# Fitting a nanobody to a Clostridioides difficile DUF4116 protein

A surface that mixes charged and greasy side chains poses an awkward problem: a binder must cover the hydrocarbon without stranding the charges away from water. The site here, on a DUF4116 domain-containing protein from Clostridioides difficile, offered just such a mixture across helices and loops. The binder was a nanobody, numbered sequentially along its chain rather than by an antibody scheme. All structures and outcomes were computed, not measured.

Target sequence: MKWDEVNFTKEQINNLYLEAVKQNGLALRYVKKQTEEICLESVRNNGLALEYIKEQTPKLCLEAVRQNGLALNYSQYKTEEICLEAVKQNGLALRYVKKQTDEICLEAVKQNPQALEFVY

Starting nanobody: QVQLQESGGGLVQAGGSLRLSCAASGSTSNIKAMGWYRQAPGKQREFVAISIGSLTDEAGSVKGRFTISRDNAKNTVYLQMNSLEPEDTAVYYCNVKHRGVSYWGQGTQVTVSA

A model of the two together, with the target as the first chain:
Amino acid sequence: MKWDEVNFTKEQINNLYLEAVKQNGLALRYVKKQTEEICLESVRNNGLALEYIKEQTPKLCLEAVRQNGLALNYSQYKTEEICLEAVKQNGLALRYVKKQTDEICLEAVKQNPQALEFVY
Amino acid sequence: QVQLQESGGGLVQAGGSLRLSCAASGSTSNIKAMGWYRQAPGKQREFVAISIGSLTDEAGSVKGRFTISRDNAKNTVYLQMNSLEPEDTAVYYCNVKHRGVSYWGQGTQVTVSA
């Protein structure tokens, strides 16, 4: 019986995926089975990899915008928390905020005064 | 159309205080943001303070020394500048953001001598 060899091969393949996305988060676009661990490592390396996540969650969106606030453009979840974290990372992410609260605008301008251009 | 009138600048010795004012007139119903920026010779314009709704903030370099306040009935924003240092010498500009359009004052000179 070769069940040990099958398990070993599955673990080797998973580790290759993890190493690939740790080296280049955008490699996620070539990963067939997008586990949460692989998606998390991908967006921690490059928040713009959020574009390639098939099933986004609020947690993945939050991690993505913490790495790169402009990933907000690709986020399916634009809660106040996610928008705040995005503009704290990059105030110009305000351009992708649909509901501009005073708090989101303030945080954007604090991070980058040029974000005032996008205050409405 | 929004027109801005700045006042309160001038020459002051280090450690002194000044109060800047900027009054907005014209089509000023529900102004979104009012703030202060400054520009020293040869440098880029930099953020000093902003009021958005009831929220305010001041740049880290002036926090604790400068305080922004706003009188919505007069559509006027103020900058109280205490403990002035020579590095605060600049032209100070009022900015108003209203209905997506930015309006800038002509600037008022603040000079802090040693």

Initially, the nanobody's CDR2 lay along the target helix running through Asp102, Leu106 and Lys110. Lys32 in CDR1 paired with target Asp102, while Lys97 in CDR3 hydrogen-bonded to the backbone of target Leu116 and Glu117. Framework residues Tyr37 and Phe47 met target Leu116 and Pro113, respectively.

Each design was built from, and compared with, the best one so far, called the template. All substitutions were in the nanobody.

## Ile52 to Phe

Changing Ile52 to Phe in CDR2 likely favored complex formation. Isoleucine had rested against target Asp102, Cys105 and Leu106. The ring kept those contacts and reached Val109 and Val119, plausibly covering more hydrophobic surface. Binder Lys32 also gained a hydrogen bond to the backbone of target Gln100. This design became the template.

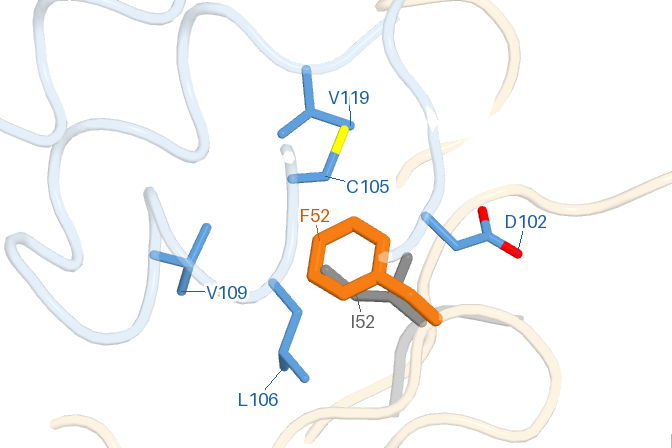
Ile52 to Phe, with the old side chain gray, the new one orange, and target Asp102, Cys105, Leu106, Val109 and Val119 blue. Only one of the repeated predictions is pictured each time, with dashes for its possible hydrogen bonds; a bond that most other predictions lack is treated as absent in the text.

## Lys32 to Ser and Gly100 to Arg

Lys32 to Ser, with Gly100 to Arg in CDR3, was a large predicted step back. Lysine had bonded to target Gln100 and Asp102, while glycine only grazed Val119 and Tyr120. The variant could not be placed reliably on the target, so its contacts were unknown and neither substitution could be singled out.

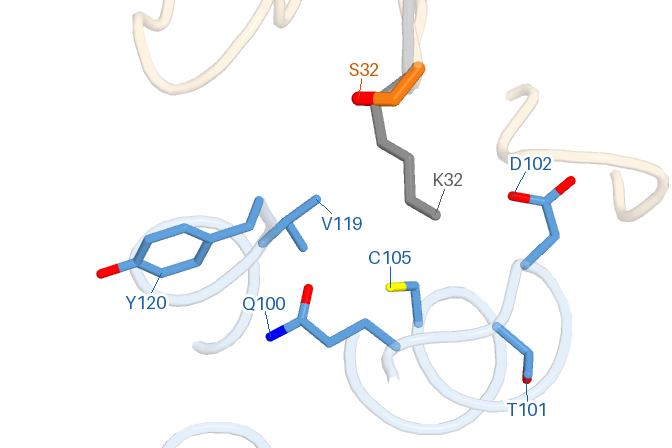
Lys32 to Ser, laid onto the earlier design's pose, near target Gln100, Asp102, Val119 and Tyr120.

## Gly53 to Asp

The Gly53 to Asp variant showed reduced predicted binding. Both residues at this CDR2 position only brushed target Asp102, but the new carboxylate may have been repelled by it. Binder Asp57 gained a salt bridge to target Lys110, yet Ile50 and Phe52 lost target Val109, and Lys32 lost its bond to target Gln100.

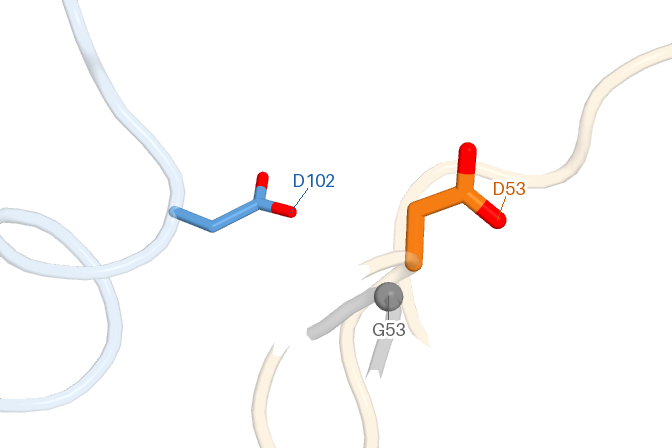
Gly53 to Asp beside target Asp102.

## Lys32 to Arg and Asp57 to Trp

For Lys32 to Arg with Asp57 to Trp in CDR2, the computed verdict was better. Arginine kept the bonds to target Asp102 and Gln100, added one to the Tyr120 backbone, and lay against Val119. Tryptophan retained aspartate's contact with target Lys110 and extended to Val109, a better match for its nonpolar ring. Either substitution could have supplied the gain, and both entered the template.

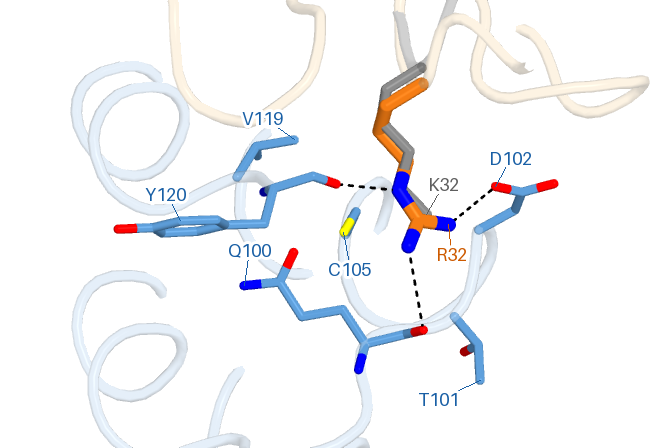
Lys32 to Arg among target Gln100, Asp102, Val119 and Tyr120.

## Ile50 to Thr and Leu55 to Gly

The modeled complex suggested that Ile50 to Thr with Leu55 to Gly, both in CDR2, left binding about the same. Glycine surrendered leucine's packing against target Asp102, Glu103 and Leu106, while position 50 stayed in only light contact. Binder Phe47 picked up target Val109, Pro113 and Leu116, perhaps offsetting the loss. The template was kept.

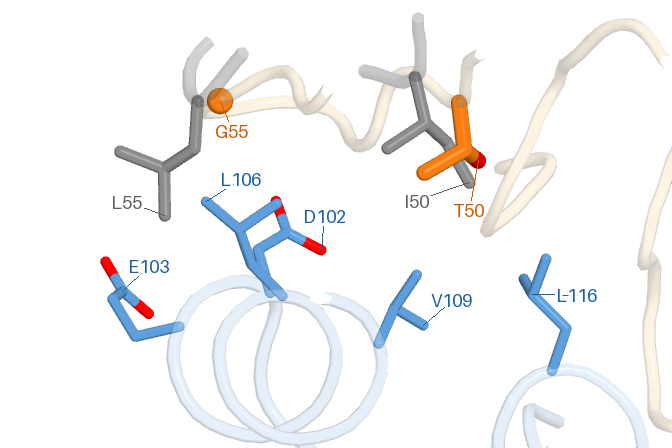
Leu55 to Gly and Ile50 to Thr, with target Asp102, Glu103, Leu106, Val109 and Leu116.

## Ser29 to Phe

Ser29 to Phe likely left complex formation unaffected. Neither side chain at this CDR1 position made lasting contact with the target, so the ring apparently had nothing to cover. It was not carried forward.

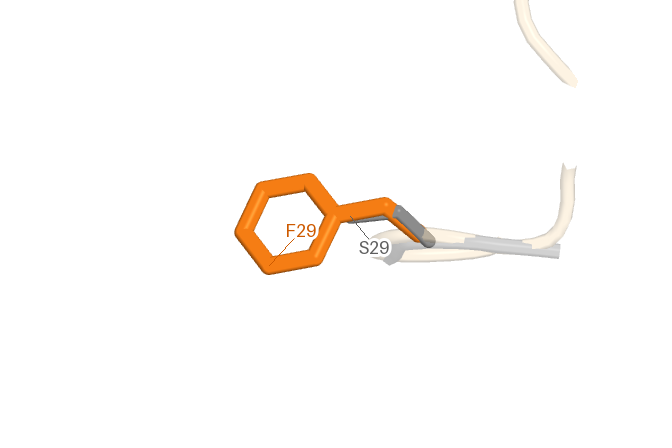
Ser29 to Phe, with no target residue close enough to draw.

## Thr28 to Val

Thr28 to Val brought essentially no predicted change from the template. It exchanged a hydroxyl for a methyl at another CDR1 position that stayed clear of the target before and after. Threonine was retained.

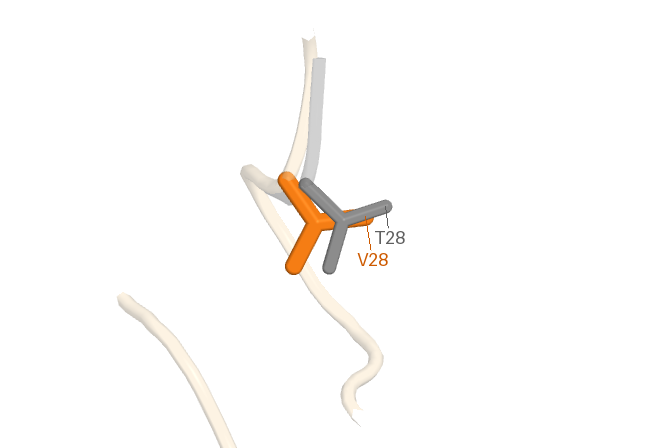
Thr28 to Val, with no target residue near enough to show.

## Ile50 to Leu and Phe52 to Thr

The variant combining Ile50 to Leu and Phe52 to Thr showed sharply reduced predicted binding. Leucine settled against target Leu106 and Val109, and threonine hydrogen-bonded to Asp102, but position 52 lost Cys105, Val109 and Val119. A small polar residue was probably a poor replacement for the ring, although the pairing left leucine's role uncertain.

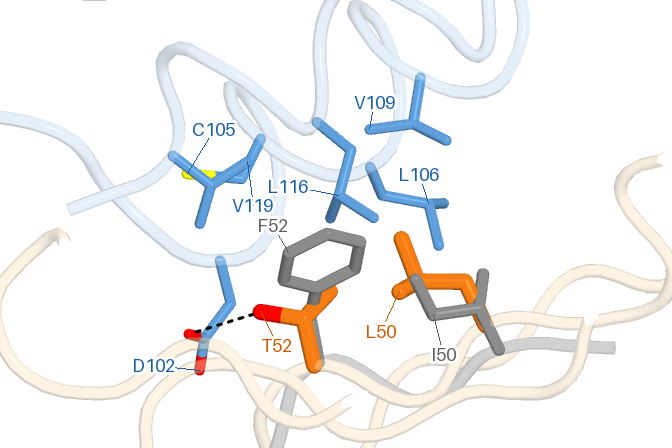
Phe52 to Thr and Ile50 to Leu, with target Asp102, Cys105, Leu106, Val109 and Val119.

## Leu55 to Gly

For Leu55 to Gly alone, the prediction was worse. Contact with target Asp102, Glu103 and Leu106 dwindled to a graze of Leu106, suggesting that leucine usefully covered this helix. The same substitution had been tolerated alongside Thr50, which may have compensated through the accompanying shift in binder Phe47.

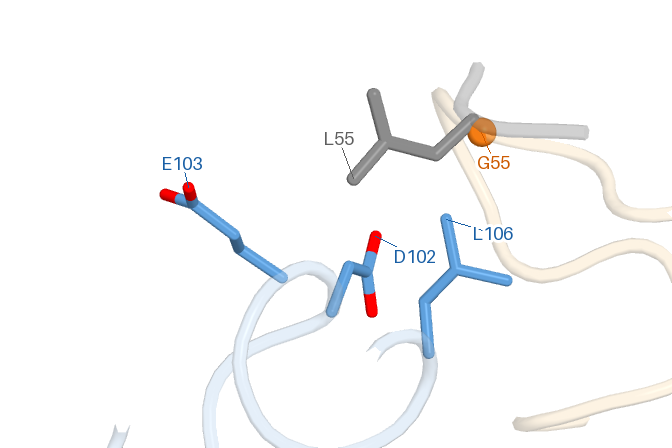
Leu55 to Gly beside target Asp102, Glu103 and Leu106.

## Arg32 to Ser

In the modeled complex, Arg32 to Ser did not appreciably change binding. Serine lost the salt bridge to target Asp102 and kept only the hydrogen bond to the Tyr120 backbone. Binder Lys97 gained a bond to the backbone of target Val119, possibly making up the difference. The salt bridge thus seemed dispensable in this background, though arginine stayed in the template.

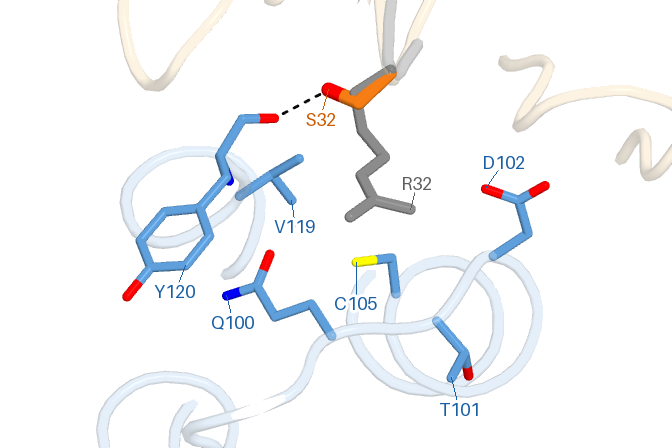
Arg32 to Ser near target Gln100, Asp102, Val119 and Tyr120.

## Arg32 to Lys and Trp57 to Tyr

Arg32 to Lys together with Trp57 to Tyr likely favored complex formation. Lysine gave up the hydrogen bond to target Tyr120 but held those to Gln100 and Asp102. Tyrosine lay against target Leu106 and Lys110, leaving Val109 to binder Phe47 and Ile50. The smaller ring may have let its neighbors seat better, but the substitutions were not separated. Both passed into the template.

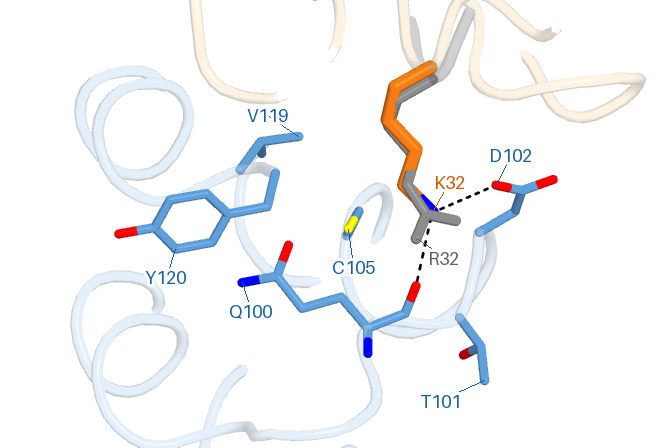
Arg32 to Lys among target Gln100, Asp102, Val119 and Tyr120.

## Lys32 to Asp and Phe52 to Val

Lys32 to Asp with Phe52 to Val fell far below the template in the predictions. No trustworthy binding pose emerged. An acid replaced the partner of target Asp102, and valine was presumably too short to span Cys105, Val109 and Val119. Either could have been responsible.

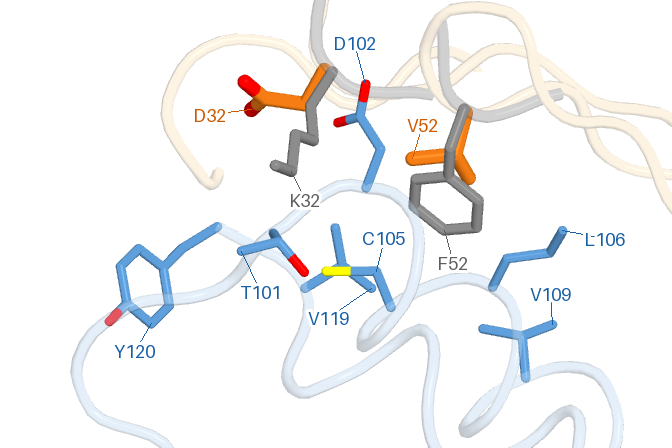
Phe52 to Val and Lys32 to Asp, with target Asp102, Cys105, Leu106, Val109 and Val119.

## Leu55 to Ile and Thr56 to Leu

The variant carrying Leu55 to Ile and Thr56 to Leu showed weaker predicted binding. Isoleucine kept target Asp102 but lost Glu103 and Leu106, while the new leucine gave up threonine's faint contact with Leu106. Branching nearer the backbone may have fitted poorly at position 55, though the cost could not be divided between these CDR2 substitutions.

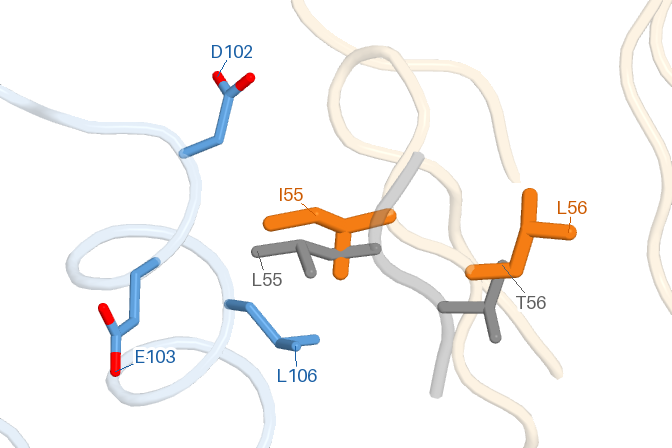
Leu55 to Ile and Thr56 to Leu beside target Asp102, Glu103 and Leu106.

## Lys32 to Tyr and Leu55 to Lys

For Lys32 to Tyr with Leu55 to Lys, the computed verdict was much worse. Tyrosine replaced the salt bridge to target Asp102 with a hydrogen bond and lost Gln100. Lys55 touched target Asp102 and Leu106 but formed no salt bridge, despite the nearby acids. Binder Tyr37 also lost target Leu116, hinting that the pair disturbed the wider fit.

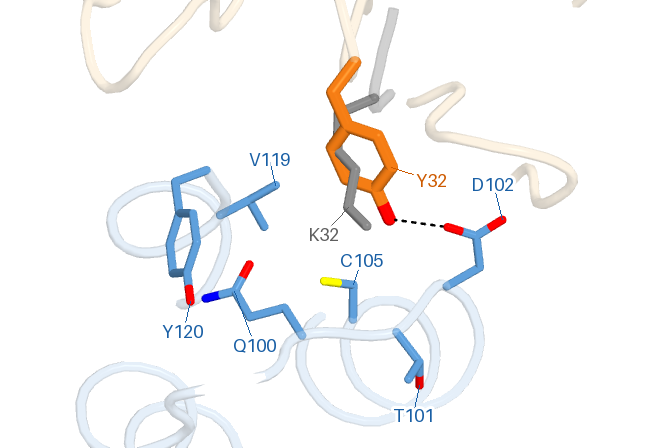
Lys32 to Tyr near target Gln100, Asp102, Val119 and Tyr120.

## Phe52 to Tyr

The modeled complex suggested that Phe52 to Tyr loosened binding greatly. The ring kept target Asp102, Cys105 and Val119 but lost Leu106 and Val109. Binder Lys32 also let go of target Gln100 and Val119. The added hydroxyl found no hydrogen-bond partner on the target and probably displaced the ring from a snug, largely nonpolar seat.

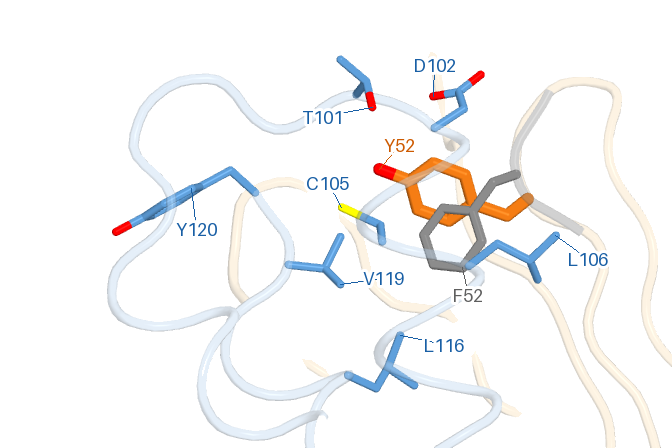
Phe52 to Tyr among target Asp102, Cys105, Leu106, Val119 and Tyr120.

## Lys97 to Phe

Lys97 to Phe likely disfavored complex formation, and strongly. Phenylalanine still touched target Leu116 and Val119, but the hydrogen bonds to the Leu116 and Glu117 backbone vanished. Binder Tyr37 and Lys32 lost contacts too. Lysine seemed to serve a double purpose, offering hydrocarbon along its length and a hydrogen-bond donor at its tip.

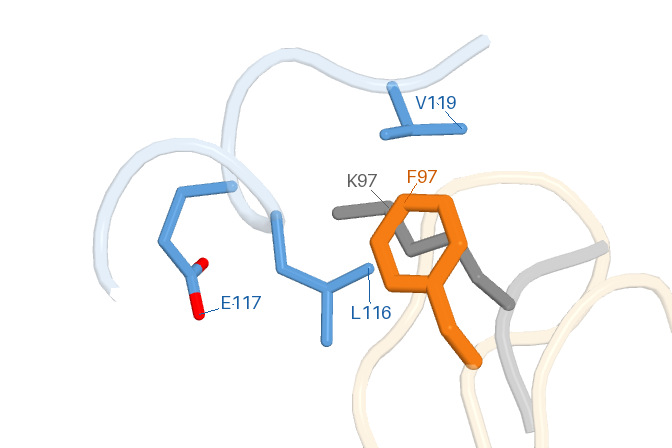
Lys97 to Phe beside target Leu116, Glu117 and Val119.

## Gly100 to Leu

Gly100 to Leu was a predicted regression from the template. Leucine made firmer contact with target Tyr120 than glycine had, but binder Lys97 lost its bond to the backbone of target Glu117. The added side chain may have nudged CDR3 out of position.

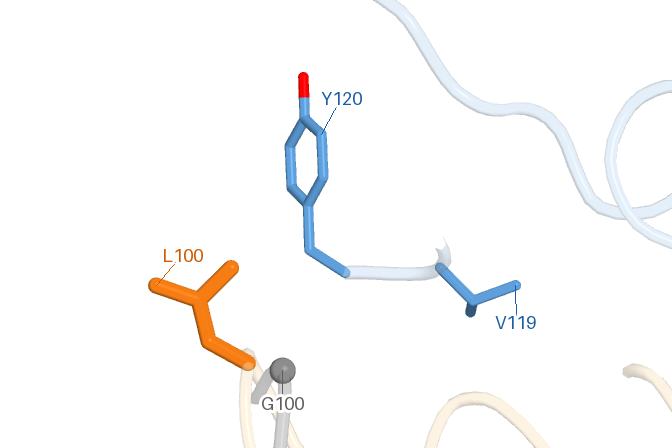
Gly100 to Leu near target Val119 and Tyr120.

## Gly100 to Trp

The Gly100 to Trp variant showed reduced predicted binding. Tryptophan likewise leaned on target Tyr120, and binder Lys97 again lost its bond to target Glu117. The same trade with such different side chains suggested that the loop needed glycine's small size or flexibility.

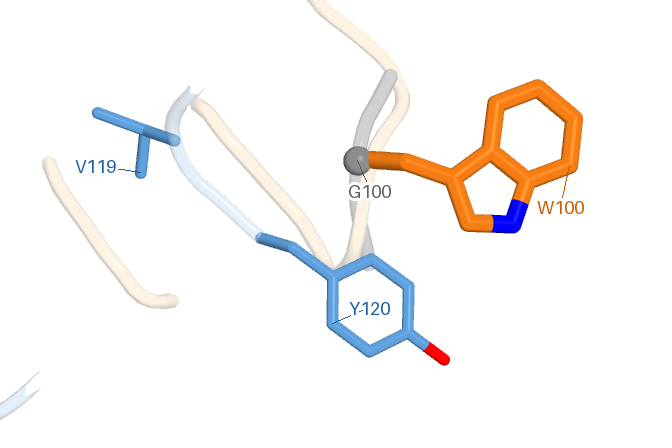
Gly100 to Trp near target Val119 and Tyr120.

## Lys32 to Asn and Tyr57 to Trp

For Lys32 to Asn with Tyr57 to Trp, the prediction was far worse. Asparagine bonded only to the backbone of target Tyr120, abandoning Gln100 and Asp102. Tryptophan kept target Lys110 but lost Leu106. Since serine had been tolerated alongside Trp57 with much the same contact, the missing salt bridge did not readily explain so large a drop.

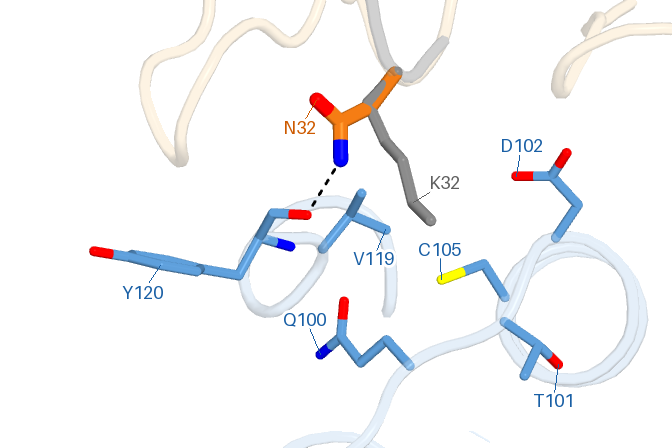
Lys32 to Asn near target Gln100, Asp102, Val119 and Tyr120.

## What this target wants from a binder

The best design was the template made by Arg32 to Lys and Trp57 to Tyr. It differed from the start only by Ile52 to Phe and Asp57 to Tyr, yet was predicted to bind far better, with a confidently modeled interface.

Final nanobody: QVQLQESGGGLVQAGGSLRLSCAASGSTSNIKAMGWYRQAPGKQREFVAISFGSLTYEAGSVKGRFTISRDNAKNTVYLQMNSLEPEDTAVYYCNVKHRGVSYWGQGTQVTVSA

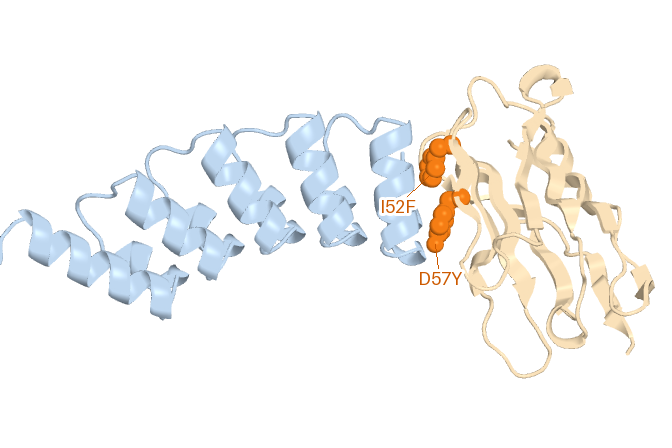
The whole final complex, with the target pale blue, the nanobody pale orange, and side chains that differ from the start as orange spheres.

The predictions favored a nonpolar CDR2 face against the target helix. At its center, Phe52 spanned target Cys105, Leu106, Val109 and Val119. Leu55 covered the Asp102 end, and an aromatic residue at 57, preferably tyrosine alongside Lys32, covered the Lys110 end. Binder Tyr37, Phe47 and Ile50 completed the packing.

Around that face, they favored long side chains with hydrogen-bond donors. Lys97 held the backbone of target Leu116 and Glu117. Lys32 reached target Asp102 and Gln100, although arginine and serine were also workable with Trp57.

The predictions argued against a hydroxyl on the ring at 52, an acid at 53, stripping the side chain from 55 on its own, phenylalanine at 97, and bulk in place of the binder's Gly100. Extra hydrophobicity at 28 or 29, away from the target, brought no predicted benefit.